# Mutating a minibinder against a Mucilaginibacter response regulator

The target was a response regulator from Mucilaginibacter.

Target sequence: MTKTMFKKILVVEDDRKTLSSLYTLLMQHGYEVQTLTEAEYIFQEVTAFNPHLILLGALSHGSNGAMICAALKSAPLTSKIPVISVLGSKQSLVKLYENADCSPDDFIMKPINAQVLLNKIEYRFIAN

Starting binder sequence: MSRDAVYIFERDGRYYLSYRGRVFEIAASVARNGSQDPRFLRAFARWLESLPPDQRPRVRRRR

Structure prediction before any mutation:
Amino acid sequence: MTKTMFKKILVVEDDRKTLSSLYTLLMQHGYEVQTLTEAEYIFQEVTAFNPHLILLGALSHGSNGAMICAALKSAPLTSKIPVISVLGSKQSLVKLYENADCSPDDFIMKPINAQVLLNKIEYRFIAN
Amino acid sequence: MSRDAVYIFERDGRYYLSYRGRVFEIAASVARNGSQDPRFLRAFARWLESLPPDQRPRVRRRR
Repeated sequence: MTKTMFKKILVVEDDRKTLSSLYTLLMQHGYEVQTLTEAEYIFQEVTAFNPHLILLGALSHGSNGAMICAALKSAPLTSKIPVISVLGSKQSLVKLYENADCSPDDFIMKPINAQVLLNKIEYRFIAN
Repeated sequence: MSRDAVYIFERDGRYYLSYRGRVFEIAASVARNGSQDPRFLRAFARWLESLPPDQRPRVRRRR
């Protein structure tokens, strides 16, 4: 019996098309998925859902992905949860690494290639 | 002063969040961007306060 029977993924994204596509894709591949569109609920949801991985999208309503990533990495328990950033532009990629006080564990650019995303997720679960 | 007030301050190049009499060291990106997202910052402060001691970021001892 392994702990990997049901992997839980939290998807944080406020673009409805992206969120819907990610939810459907991940559910179809056997993941338990919860979604968020607002950053202020992320700590409540992480505590309640206890995800094994977080997909962290760009939140256009003022929340900053680098800030959210840094906050999650600040406590020992949540710092162990892999974060894959979903980025909409090269400028977002540059900003993510310029601010070096937190790096996500990986990233993927929009438009999201489903197989690339699934491979990145599986790598995080299998390599651990 | 409000019980729920969240304050960010800098000391010696490090950033801190003060909430309900507790002080937590925070990342620079949280300090820089948190003032523009007070709902997120309050949620973060409440979460930090709720964590068991062994799950917290390092907390400055009271002075």

All structures here were generated by modelling, and their effects on binding were predicted rather than measured.

Trial 1. The first mutations were F40→A and W47→L, in the binder's second helix. F40 lay against the target's A39, F43, M67, I68 and A71, and W47 against its F43, A75 and T78. Taken as a whole, the variant was predicted to bind far less tightly than the starting design. It could not be placed reliably on the target and was dropped. Shrinking both aromatic side chains probably removed too much hydrophobic contact, though their shares could not be separated.

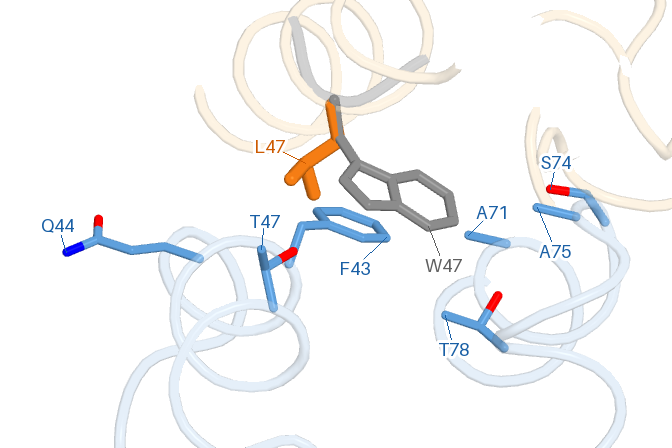
W47→L near target F43, A75 and T78, with the variant laid onto the earlier pose, the old side chain in gray, the new in orange and target residues in blue. In every panel, a dashed line is a polar contact in that particular model; the discussion ignores those that don't recur across predictions.

Trial 2. R56→K changed a binder loop residue that only grazed target P76. With lysine built in, the target was expected to find the binder an essentially unchanged partner. K56 made no lasting contact, and binder R32 lost its hydrogen bond to target N99. Position 56 seemed too peripheral for this swap to matter, and the starting design stayed.

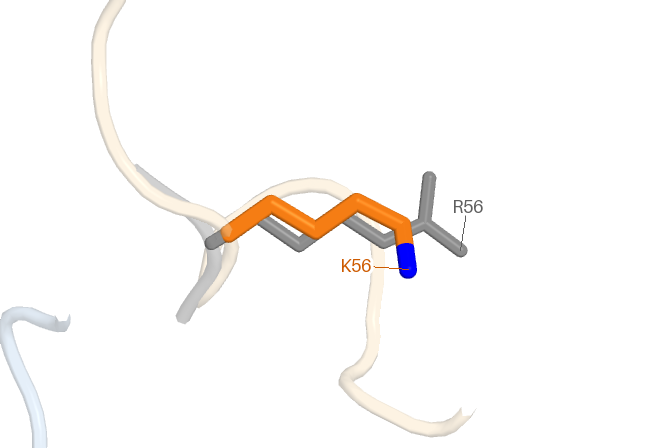
R56→K, with no target residue near enough to draw.

Trial 3. F44→Y, in the second helix, came with Q55→L, in a loop. F44 touched target F43 and A71, while Q55 hydrogen-bonded to the backbone of target L77. As a result of the pair, predicted affinity increased, and both were carried forward. Y44 kept the same partners, and L55 rested against L77. Binder R58 gained a backbone-to-backbone hydrogen bond with target S74, while binder D37 lost its bond to target S63 and binder F40 its contact with A71. The new loop contacts may have helped, but neither mutation was tested alone.

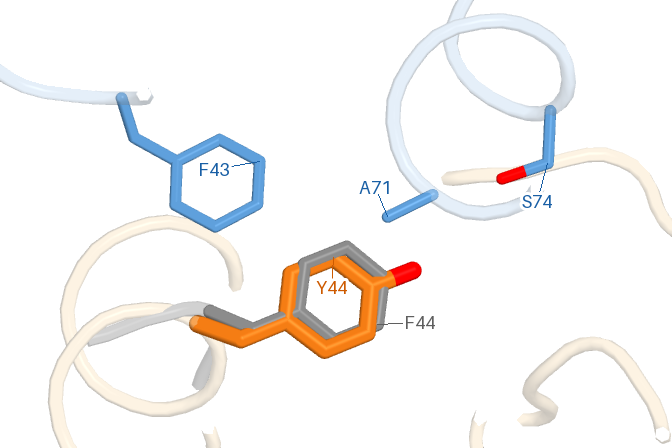
F44→Y beside target F43, A71 and S74.

Trial 4. G34→F altered a loop glycine that brushed target M67, and W47→L removed the helix tryptophan from target F43, A75 and T78. Computed affinity afterward stood far below that of the best design so far, and neither was kept. The binder sat differently, with F34 on target F43, T47, A75, L77 and T78, and L47 on target M67 and I68. The new ring apparently took over the patch the tryptophan had vacated, in a poorer overall arrangement.

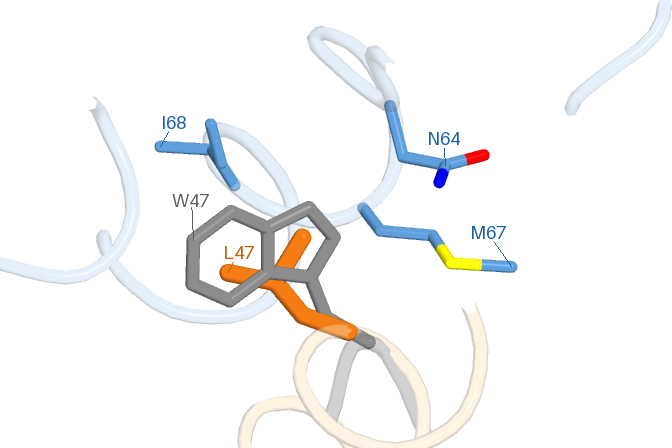
W47→L near target N64, M67 and I68, with the old binder laid onto the new pose.

Trial 5. R39→N changed a second-helix residue touching target E40, and P57→Y a loop residue touching target S74. This variant's modelled binding was on par with that of the best design so far, which stayed. Both new residues kept those partners. Binder A27 and L55 gained contact with target D101 and P76, respectively, while binder F40 lost target I68. Neither the positive charge nor the proline appeared essential.

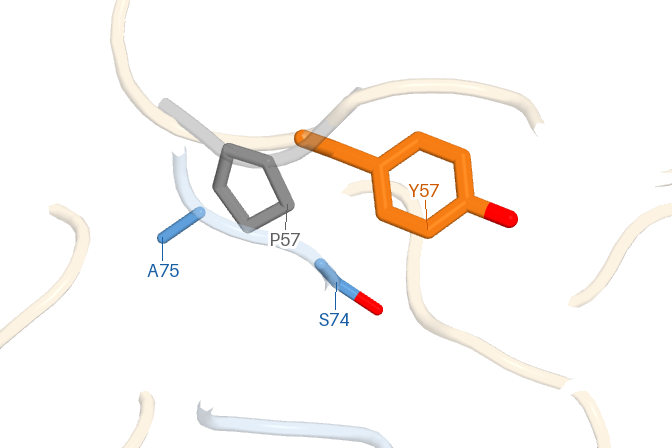
P57→Y beside target S74 and A75.

Trial 6. F40→L replaced the second-helix ring that by then touched target A39, I42, F43, M67 and I68. Taken alone, this mutation was predicted to tighten binding over the best design so far, and it was kept. L40 met target F43, N64, M67 and I68. Binder R32 gained a salt bridge to target D101, and binder N33 reached target A66 and hydrogen-bonded to N99, although binder L55 left target L77. A smaller, still hydrophobic side chain may have let the first helix settle more favorably.

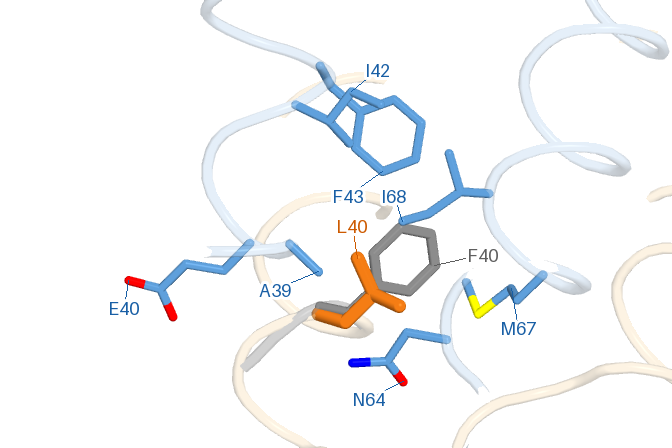
F40→L among target A39, I42, F43, N64, M67 and I68.

Trial 7. Y19→D changed a residue of the second strand with no lasting target contact, and A27→P a loop residue that skimmed target S74. With both built in, the target was expected to find a tighter partner, and both were carried forward. D19 stayed out of contact, while P27 leaned on S74. Binder S35 and W47 gained target N64 and A71, respectively, and binder R58 lost its backbone bond to S74. Proline may have stiffened the entry to the first helix, though a contribution from D19 could not be excluded.

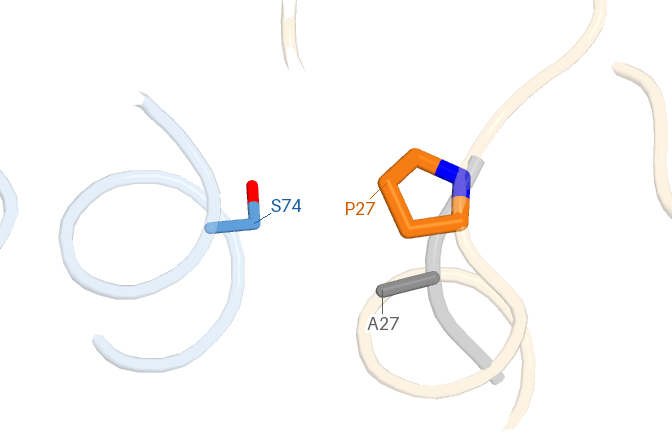
A27→P beside target S74.

Trial 8. Q36→E placed a negative charge in a binder loop, where glutamine had scarcely reached target S63. Predicted affinity held after the change, and Q36 was retained. Glutamate made the same marginal contact, which suggested that the interface depended little on this side chain.

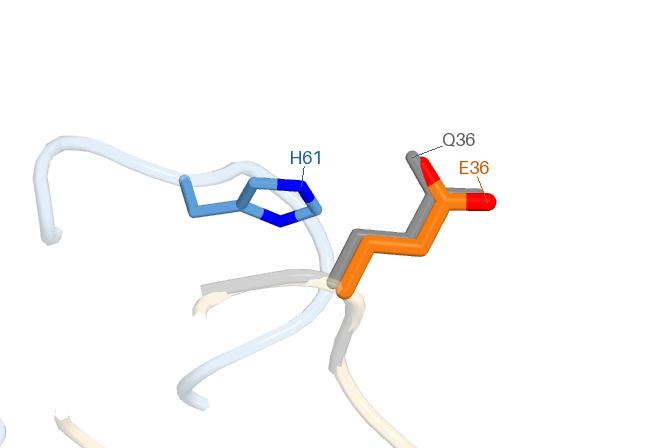
Q36→E near target H61.

Trial 9. Y44→H replaced the second-helix tyrosine lying on target F43, M67 and A71. Computed affinity then stood far below that of the best design so far, so tyrosine stayed. H44 kept F43 and M67 but missed A71, and binder L40 and P57 lost target F43 and A75, respectively. The smaller, more polar ring probably covered this hydrophobic surface poorly.

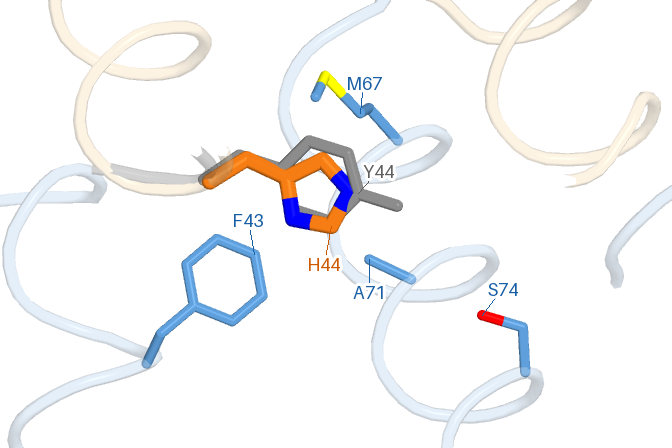
Y44→H beside target F43, M67, A71 and S74.

Trial 10. L55→P changed a loop residue that by then only brushed target A75 and P76. This variant's predicted binding was much weaker than that of the best design so far, and it was discarded. No dependable binding arrangement emerged. Such faint contacts could not explain the loss; proline's restricted backbone may have distorted the loop.

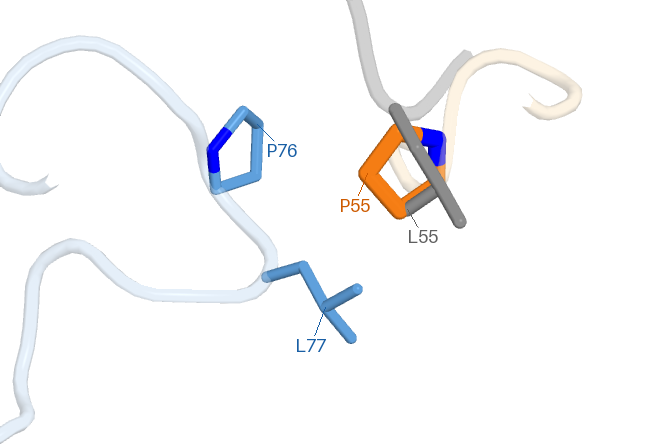
L55→P near target P76 and L77, with the variant laid onto the earlier pose.

Trial 11. Y44→W enlarged the helix ring on target F43, M67 and A71, and P57→M replaced the loop proline on target S74 and A75. Taken together, they were predicted to give far looser binding than the best design so far, and were dropped. W44 kept its partners, M57 added A71, and binder R58 engaged target S74 and P76. However, binder L40, L41 and W47 lost target F43, M67 and A71, respectively. Extra bulk from either mutation may have crowded these neighbors off the surface.

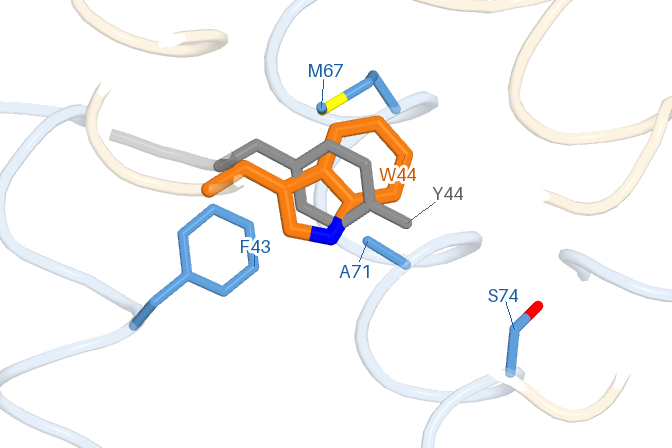
Y44→W beside target F43, M67, A71 and S74.

Trial 12. D37→A trimmed a loop residue that touched target H61 and hydrogen-bonded to target N64. As a result, predicted affinity decreased, and aspartate stayed. A37 hardly reached N64, and binder L40 lost target F43. New contacts elsewhere, including a salt bridge from binder R61 to target D101, did not compensate. The aspartate probably anchored the loop just ahead of the second helix.

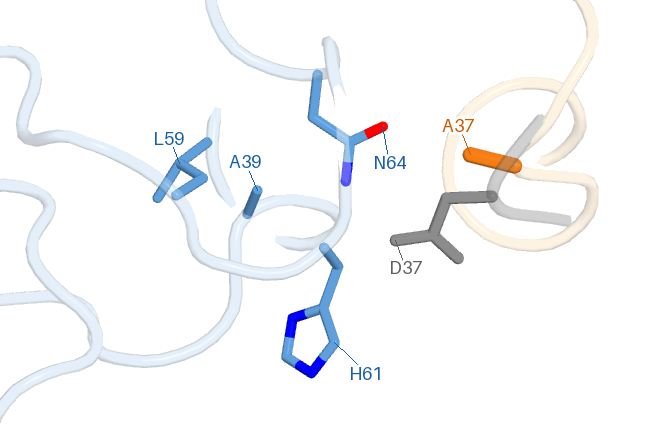
D37→A near target A39, L59, H61 and N64.

Trial 13. L40→F restored the original helix residue where leucine touched target A39, F43, N64, M67 and I68. Modelled affinity afterward stood far below that of the best design so far, and leucine was retained. The ring gained target I42 but lost N64. Binder S35 also lost its packing against N64, while binder N33 gained M67. As trial 6 had suggested, phenylalanine seemed to fit less well beside N64.

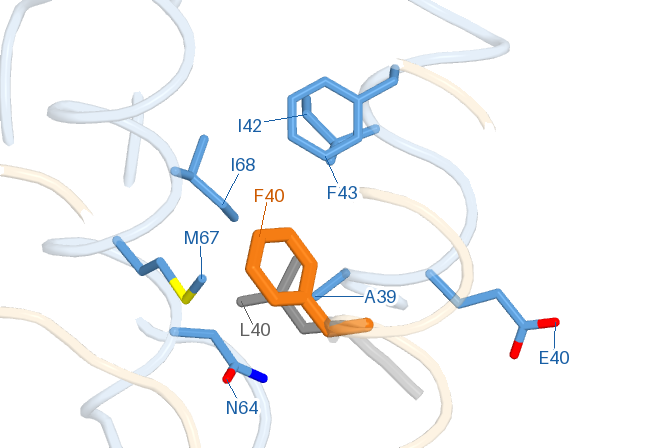
L40→F among target A39, I42, F43, N64, M67 and I68.

Trial 14. D54→S and R56→M removed two charges from binder loop positions that each grazed target P76. Predicted affinity stood about level with that of the best design so far, and neither was adopted. Both replacements remained at the fringe of P76, where charge apparently mattered little.

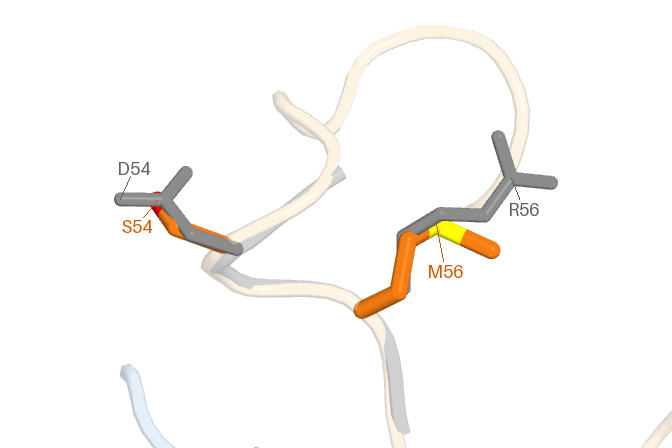
R56→M and D54→S, with no target residue close enough to show.

Trial 15. A43→Y enlarged a second-helix residue resting on target E40. This variant's computed binding was comparable to that of the best design so far, and alanine stayed. The tyrosine touched target E40 and Y41, and binder L40 gained E40, but binder W47 lost target A71. The added contact may have been too exposed to help, or offset by that loss.

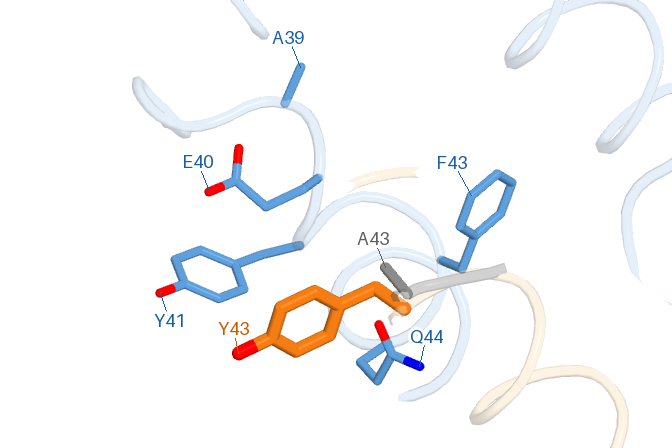
A43→Y near target A39, E40, Y41, F43 and Q44.

Trial 16. L41→Y changed a second-helix residue on target M67, and P57→L the loop proline on target S74 and A75. Taken as a pair, they were predicted to make binding much less tight than in the best design so far, and neither was kept. Both new residues had the same partners as before, so the contacts did not explain the loss or show which mutation caused it.

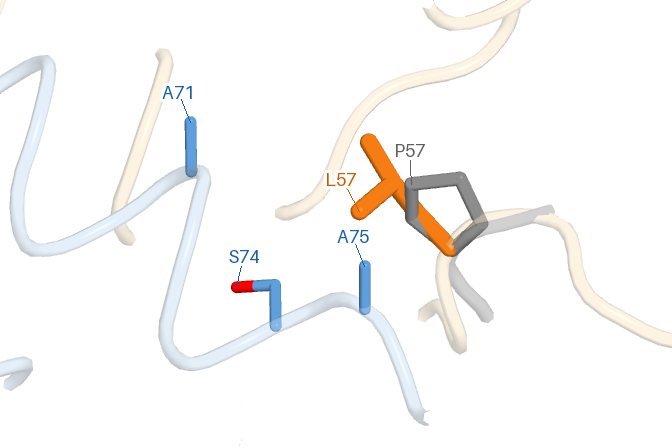
P57→L beside target A71, S74 and A75.

Trial 17. D54→E and R58→E changed binder loop residues that lightly brushed target P76 and S74, respectively. With both built in, the target was expected to find much the same partner, and the best design so far stayed. The glutamates made equally faint contacts, which probably explained why even a charge reversal was tolerated.

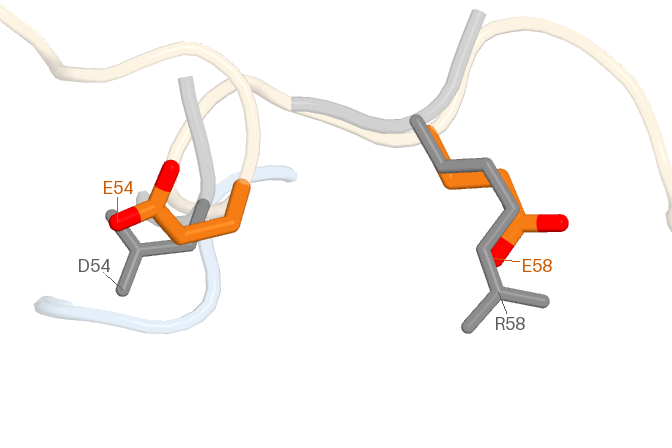
R58→E and D54→E, with no target residue within drawing range.

The overall best design came from trial 7. It carried Y19→D, A27→P, F40→L, F44→Y and Q55→L, had a confidently modelled interface, and was predicted to bind far better than the start.

Final binder sequence: MSRDAVYIFERDGRYYLSDRGRVFEIPASVARNGSQDPRLLRAYARWLESLPPDLRPRVRRRR

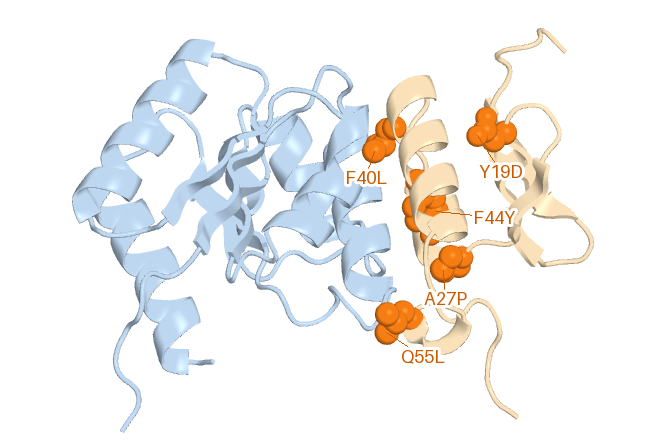
The whole final complex, with the target in pale blue, the binder in pale orange and side chains that differ from the start as orange spheres.

The predictions favored a binder whose second helix covered the target's hydrophobic F43, M67, I68 and A71 with side chains of well-matched size. Leucine beat phenylalanine at binder position 40 in both directions, and tyrosine far outperformed histidine at 44. Binder L41 and W47 completed this face, although they were only ever changed alongside other residues.

Around that center, the predictions favored a hydrogen-bonding aspartate over alanine at binder position 37, facing target N64. The best model also placed binder S35 at N64, V30 on the hydrophobic patch, R32 and N33 at target D101 and N99, and P27 and P57 against target S74. Changes at binder positions 36, 39, 43, 54, 56 and 58 brought no predicted gain.

The predictions argued against phenylalanine at binder position 40, histidine at 44, alanine at 37 and proline at 55. Less certainly, because the mutations came in pairs, they also argued against shrinking W47 or adding bulk at 41 or beyond tyrosine at 44.